# Mutating a minibinder against a fungal cytochrome b5 domain

A histidine sits in a loop of the target, the heme-binding domain of a fungal cytochrome b5 family protein. Around it lie short helices bearing aromatic residues and lysines, and a second loop containing a proline. A 94-residue helical minibinder faces this surface. All structures and outcomes here are computed, so every statement about binding is a prediction, never a measurement.

Target sequence: MGKTFSAAEVNKHKSAESAWTIVDGGVYDVTEFLEDHPGGKKILLNSCGKDSSDSFWKFHSKKILTKTAAKMLIGSVEGQAKL

Starting binder: SNIMRKAAVEVEKLLPQAVQAFKEGDKKAFFETGKQIMALLMATLPKTPEGMKVAGRFGDLILLILEDPSEKLKEELVEAGKEAIKMIKEHANQ

Predicted structure:
Amino acid sequence: MGKTFSAAEVNKHKSAESAWTIVDGGVYDVTEFLEDHPGGKKILLNSCGKDSSDSFWKFHSKKILTKTAAKMLIGSVEGQAKL
Amino acid sequence: SNIMRKAAVEVEKLLPQAVQAFKEGDKKAFFETGKQIMALLMATLPKTPEGMKVAGRFGDLILLILEDPSEKLKEELVEAGKEAIKMIKEHANQ
């Protein structure tokens, strides 16, 4: 993962113009996927800006995280920042 | 309810259309039909762990098939779709 983001930084990205979510510590930029999300744009947007791990695993399998979502991975959520 | 029964009928009509698009290799038609089915599932499946898993599996299979189509994945999509129809009909009755 190279880059880390604070939860506060992720929280800024919860709109159709910039949408990020956290799943199991990974930060995913889903902005360009919103229109192609099979479960709908609204439900995906409602999971953005925050940790969506619990809701993600209610619907999805690990294969989706490692295949489809991996293309959208931009970093990890900061546990301890290293600057 | 009448909305749920109409949704089940519509999924029954759309599922073969998605299969036909798969057979024709028409990824655009497959994806658009799959999204139509997903909209109906998300609106009408019970909000239980079982309903969420069936809806999620159907949506996952759409994406997996678009990435790497196979007859096995198509058969799994059909089975997930039939399970979803059954759950909608059962939920519509109670």

In the starting model, the binder's second helix lays F31, M38 and M42 against the target's D36, P38 and F59, respectively. From its third helix, M52 and K53 reach the target's W57–F59 stretch, and D60 hydrogen bonds to the histidine, H60. Binder L63 and L64 flank the target's I64, while binder E67 forms a salt bridge with target K71.

All mutations are in the binder. Each mutant is compared with the parent sequence, meaning the best design up to that point.

## 1. T33I+L64F

Q: What does T33I+L64F do to the starting binder?

A: Predicted affinity rises. In helix 3, L64 lay against the target's K63, I64 and K67, and the new phenylalanine stays with K63 and I64. Its broad ring may cover the isoleucine and the lysine's hydrocarbon stem more effectively. Position 33, in helix 2, makes no lasting contact before or after. That makes L64F the likelier cause, although this mutant cannot separate them. Both mutations enter the parent sequence.

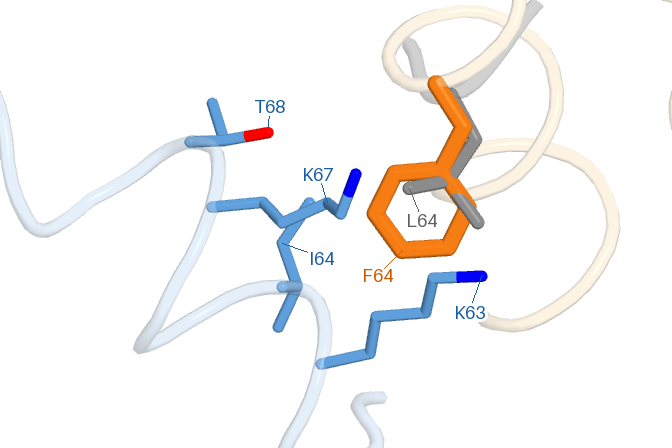
L64F beside target K63, I64, K67 and T68, with the old side chain in gray, the new one in orange and target residues in blue. Throughout, dashed lines are the polar contacts of just the one model drawn; the text goes by what most predictions agree on, which may be fewer bonds.

## 2. I3K

Q: How does the binder respond to I3K?

A: Predicted affinity stays about level. Position 3 is in helix 1, and neither isoleucine nor lysine holds a contact with the target, which probably explains why the added charge matters so little. The parent sequence keeps I3.

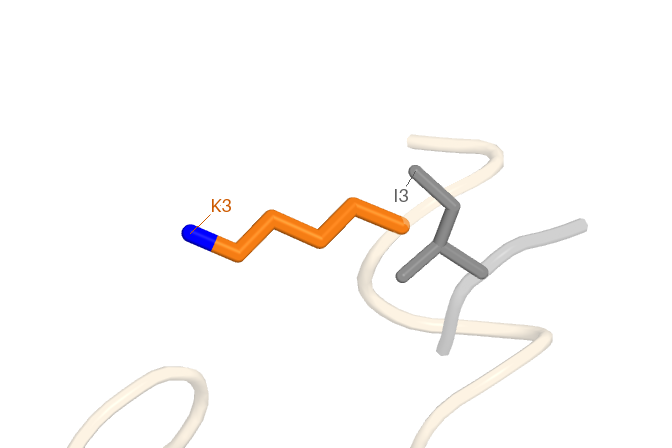
I3K, with no target residue near enough to be drawn.

## 3. K35Y+D60T

Q: What follows from K35Y+D60T?

A: Predicted affinity falls sharply, and the mutant has no reliable modelled position on the target. In the parent sequence, K35 of helix 2 only grazes the target's E35, whereas D60 of helix 3 hydrogen bonds to target H60 and rests against H60 and I64. Threonine is shorter and uncharged, so it may fail to hold the histidine. The bulky tyrosine could also contribute, and both mutations are dropped.

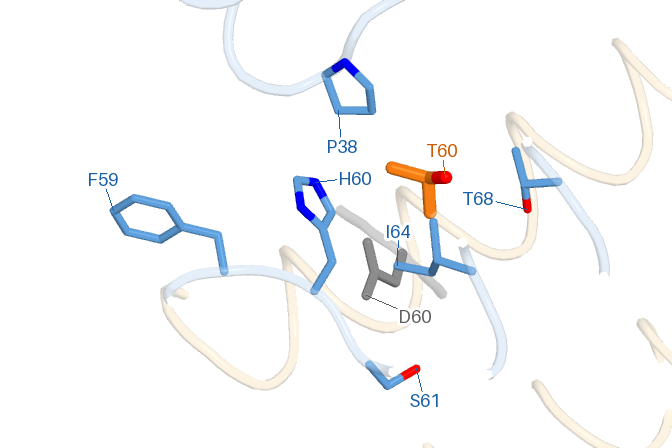
D60T with target P38, F59, H60, S61, I64 and T68.

## 4. F31R+F64Y

Q: How does F31R+F64Y compare with the parent sequence?

A: Predicted affinity falls, despite new hydrogen bonds. R31 keeps the phenylalanine's contact with target D36 and also bonds to its backbone. Y64 remains against target K63 and I64 while bonding to S61, and the binder's K35 gains a bond to the backbone of target E35. Polar groups must shed water to form such bonds, a cost that may go unrepaid here. Which mutation is responsible is unresolved, and neither is kept.

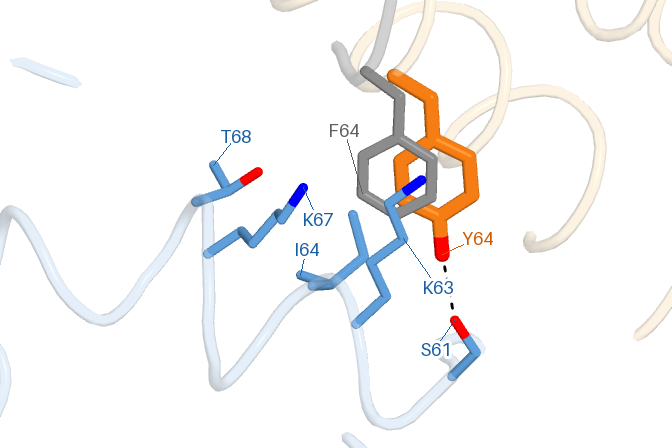
F64Y among target S61, K63, I64, K67 and T68.

## 5. L40P+E83Q

Q: What is the effect of L40P+E83Q?

A: Predicted affinity rises, for reasons the contacts do not reveal. Neither position 40 in helix 2 nor position 83 in helix 4 engages the target steadily, before or after. Proline can bend a helix and glutamine removes a negative charge, so an indirect effect of shape or charge is conceivable. The pair joins the parent sequence, with the credit undivided.

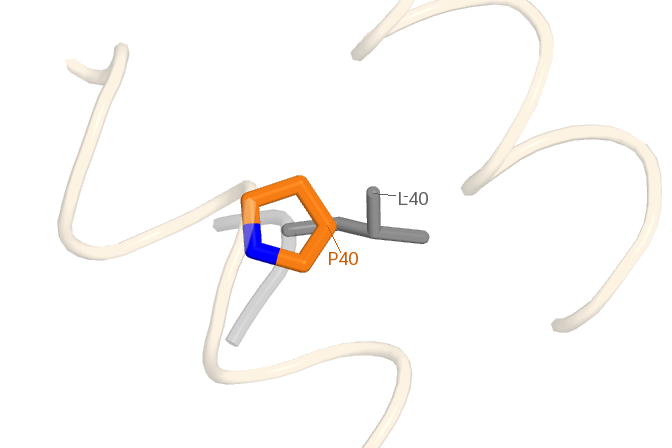
L40P, with no target residue close enough to appear.

## 6. M52L

Q: Does M52L change anything?

A: There is little change in predicted affinity. From helix 3, leucine leans on the target's K58 and F59 just as methionine does. Both are medium-sized nonpolar side chains, and either seems adequate beside a lysine stem and an aromatic ring. M52 stays.

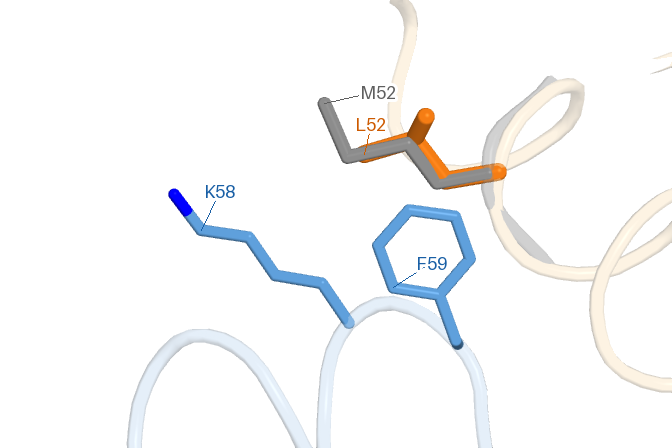
M52L next to target K58 and F59.

## 7. F64V

Q: What happens with F64V?

A: Predicted affinity falls. Phenylalanine spans the target's K63 and I64, but valine reaches only K63. Valine is still nonpolar, so the loss suggests that this position needs enough length to cover the isoleucine. With just one mutation, the comparison directly supports retaining F64.

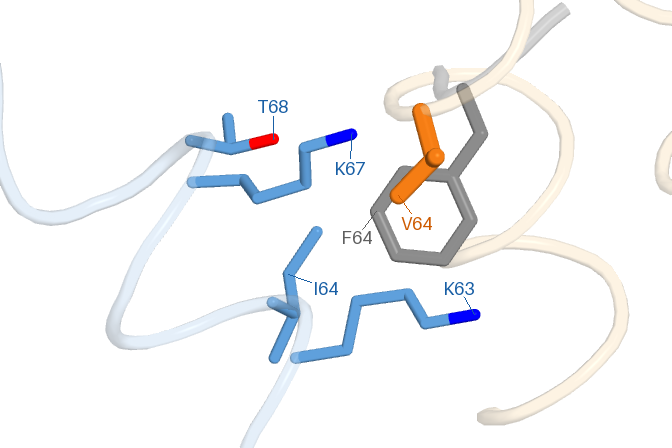
F64V facing target K63, I64, K67 and T68.

## 8. L63F+F64D

Q: Where does L63F+F64D leave the binder?

A: Predicted affinity falls steeply, and no dependable bound arrangement emerges. In the parent sequence, L63 nestles against the target's F33 and P38, while F64 covers target K63 and I64. A ring at 63 may crowd its spot, and aspartate at 64 replaces a broad nonpolar surface with a small charged group. Either could be disruptive, and the pair is discarded.

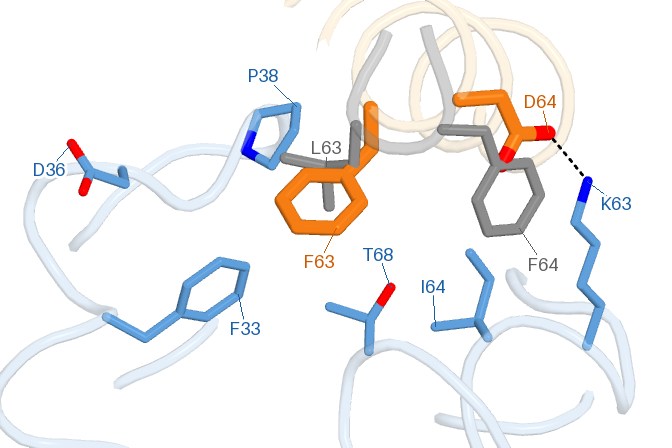
L63F+F64D with target F33, D36, P38, K63, I64 and T68.

## 9. M38R

Q: How does M38R fare?

A: A large fall in predicted affinity results, and the binder can no longer be placed with confidence. M38 extends from helix 2 onto the target's P38. A proline ring offers good nonpolar contact but nothing to balance a charge, so it plausibly suits methionine much better than arginine. The parent sequence keeps M38.

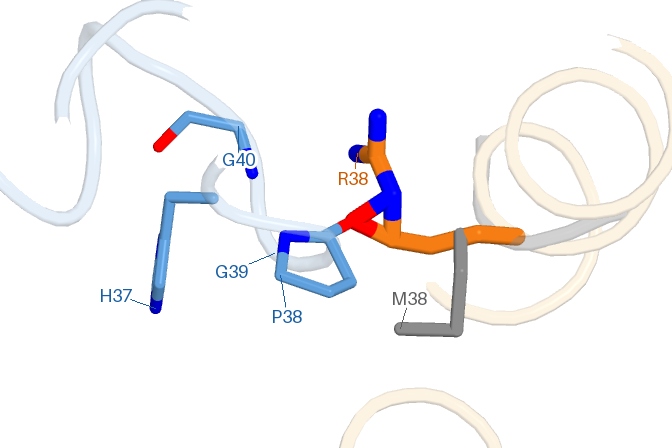
M38R by the target's H37, P38, G39 and G40.

## 10. L63M+F64E

Q: What comes of L63M+F64E?

A: Predicted affinity falls a long way. M63 preserves leucine's contacts with target F33 and P38. E64 forms a salt bridge with target K63 but gives up I64. Elsewhere, binder D60 gains a hydrogen bond to the backbone of target S61 and binder E67 gains one to T68, while binder K53 loses its bond to the H60 backbone.

The likeliest reading is that the new polar links cannot replace the ring's nonpolar coverage, although L63M may share the blame. Neither mutation is adopted.

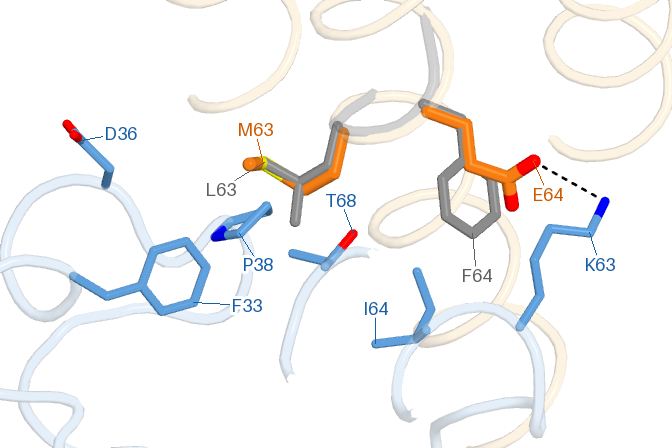
L63M+F64E alongside target F33, D36, P38, K63, I64 and T68.

## 11. F64S

Q: What does F64S do?

A: Predicted affinity falls heavily. Small, polar serine holds on to neither K63 nor I64 of the target. The series is informative: phenylalanine contacts both, valine keeps the lysine and does worse, and serine loses both and does far worse. Nonpolar coverage appears to be what F64 supplies, and it remains in place.

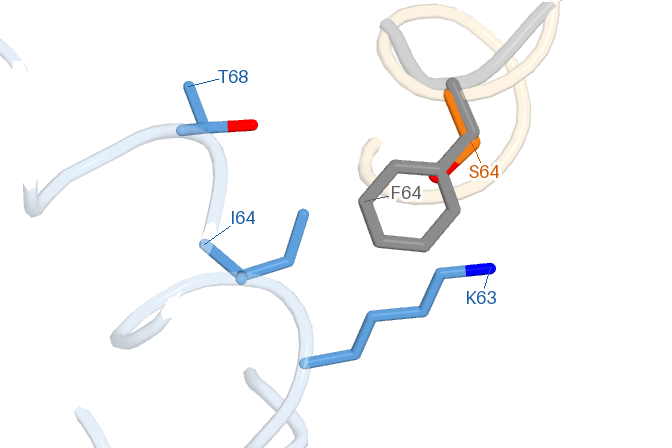
F64S opposite target K63, I64 and T68.

## 12. K35L+I62L

Q: What difference does K35L+I62L make?

A: Predicted affinity is essentially unchanged. Where K35 skimmed the target's E35, L35 settles against P38. Position 62, in helix 3, only brushes target P38 with either side chain, and binder M42 picks up a contact with target G39. These additions may be too peripheral to matter, so the parent sequence stands. The result does suggest that lysine is not essential at 35.

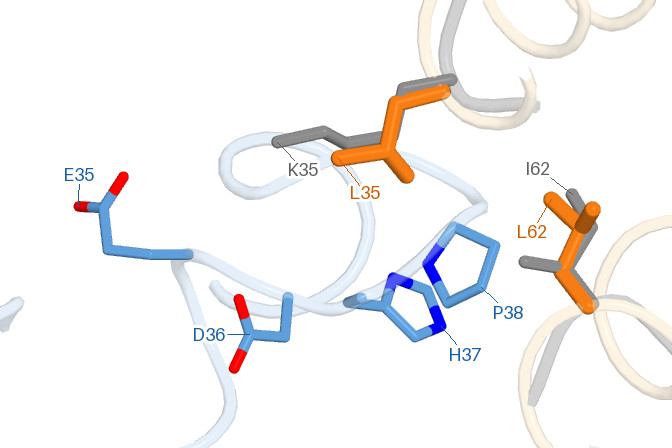
K35L+I62L near target E35, D36, H37 and P38.

## 13. D60E

Q: What is the outcome of D60E?

A: Predicted affinity falls markedly. Glutamate retains aspartate's hydrogen bond to target H60 and its contacts with H60 and I64. It also lies against target S61, bonding to both its side chain and its backbone.

These contacts do not account for the loss. The charge is the same, so one inference is that the extra methylene group strains the fit or displaces helix 3. D60 is retained.

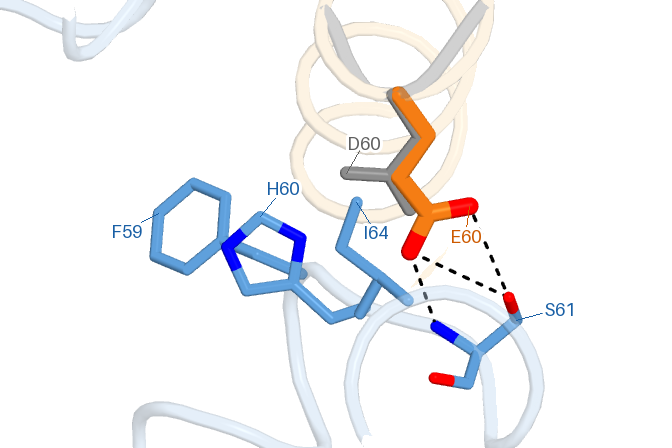
D60E with target F59, H60, S61 and I64.

## 14. M42F+F64W

Q: How does the design respond to M42F+F64W?

A: The fall in predicted affinity is large. M42 of helix 2 contacts the target's F59, and phenylalanine extends that to G39 and I43. W64 keeps target K63 and I64 and adds a hydrogen bond to T68. Nothing in these gains explains the result, though the larger rings might prevent the helices from seating well. Neither mutation is tested alone, and both are set aside.

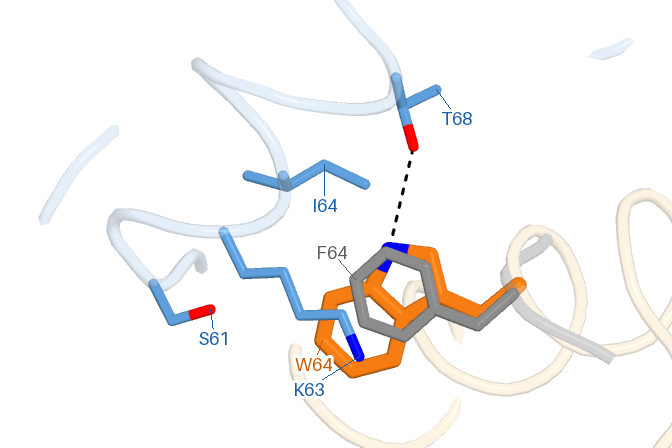
F64W amid target S61, K63, I64 and T68.

## 15. K35E+D60N

Q: What happens when K35E+D60N is introduced?

A: Predicted affinity falls sharply, leaving no trustworthy model of the complex. Asparagine is about the size of aspartate but lacks its charge, which may weaken the bond to target H60. Meanwhile, glutamate at 35 replaces a lysine that grazed the target's E35, potentially setting like charges together. The causes cannot be separated, but threonine, glutamate and asparagine at 60 have each appeared in a much poorer mutant. The parent sequence is unchanged.

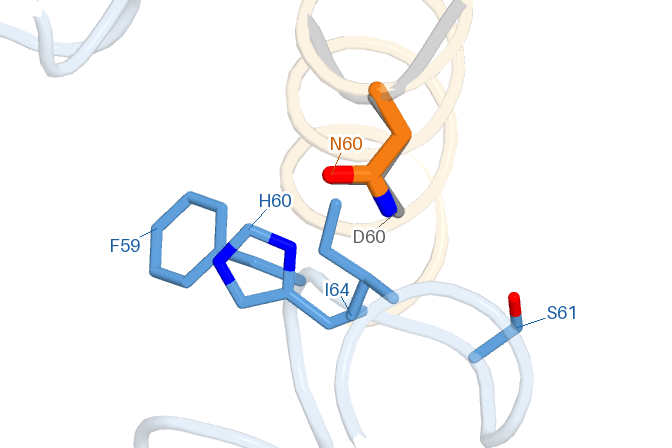
D60N laid onto the earlier design's pose, with target F59, H60, S61 and I64.

## 16. R57F

Q: What does R57F bring?

A: Predicted affinity rises. Position 57, in helix 3, has only a glancing contact with the target's F59, whether it is arginine or phenylalanine. What changes is that the binder's loop residue P46 now rests on F59. The benefit may therefore be indirect, with the new ring helping to settle that loop against the target. R57F passes into the parent sequence.

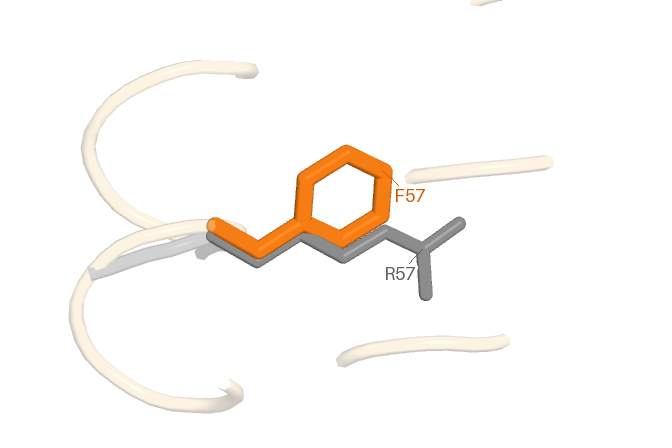
R57F, with no target residue within drawing range.

## 17. M38R

Q: What does M38R do in a parent sequence that carries F57?

A: Predicted affinity again falls steeply, with no credible placement of the binder. Methionine's contact with target P38 is evidently hard to replace with a charged side chain, in this background as in the earlier one. M38 stays.

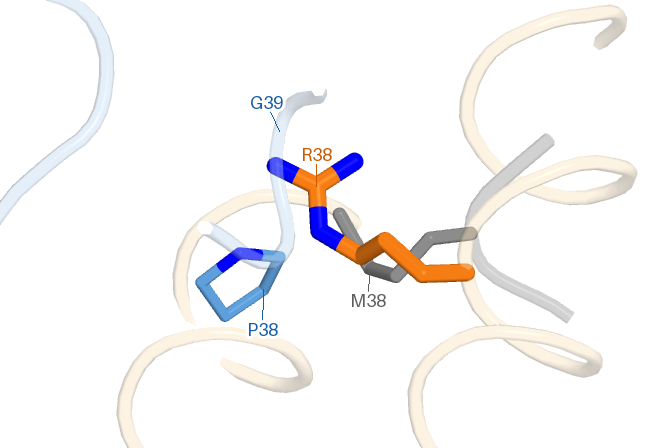
M38R beside target P38 and G39.

## The resulting design

The best design is mutant 16, which carries T33I+L40P+R57F+L64F+E83Q. Its predicted affinity is far above that of the starting binder, and its interface is modelled with confidence.

Final binder: SNIMRKAAVEVEKLLPQAVQAFKEGDKKAFFEIGKQIMAPLMATLPKTPEGMKVAGFFGDLILFILEDPSEKLKEELVEAGKQAIKMIKEHANQ

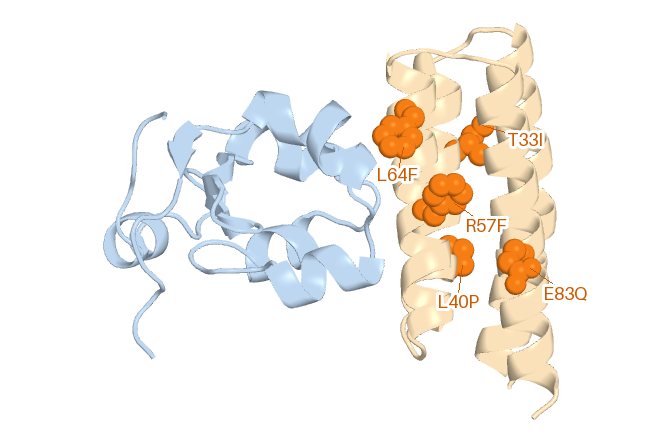
The whole final complex, with the target in pale blue, the binder in pale orange and side chains that differ from the start as orange spheres.

## What this target wants

The predictions favor a precisely sized polar contact surrounded by nonpolar ones. Binder position 60 does best as aspartate, hydrogen bonded to target H60, and even glutamate is costly. Position 64 does best as phenylalanine, covering the target's K63, I64 and, in the final model, K67. Position 38 favors methionine over arginine against target P38.

Around the target's F59, the favored design places M42, P46 and M52, with leucine tolerated at 52 and phenylalanine preferred to arginine at nearby 57. It retains L63 against target F33 and P38, and F31 against D36, though these are only mutated in pairs. Binder K53 bonds to the backbone of target W57 and H60, and binder E67 pairs with target K71, but neither is tested by mutation.

The predictions argue against small side chains at 64, arginine at 38 and any of the tested replacements for D60. Charged residues at 64 and larger rings at 42 and 64 also warrant caution, on the evidence of double mutants. Above all, they do not reward extra hydrogen bonds or salt bridges for their own sake: on this surface, size and nonpolar fit appear to matter more.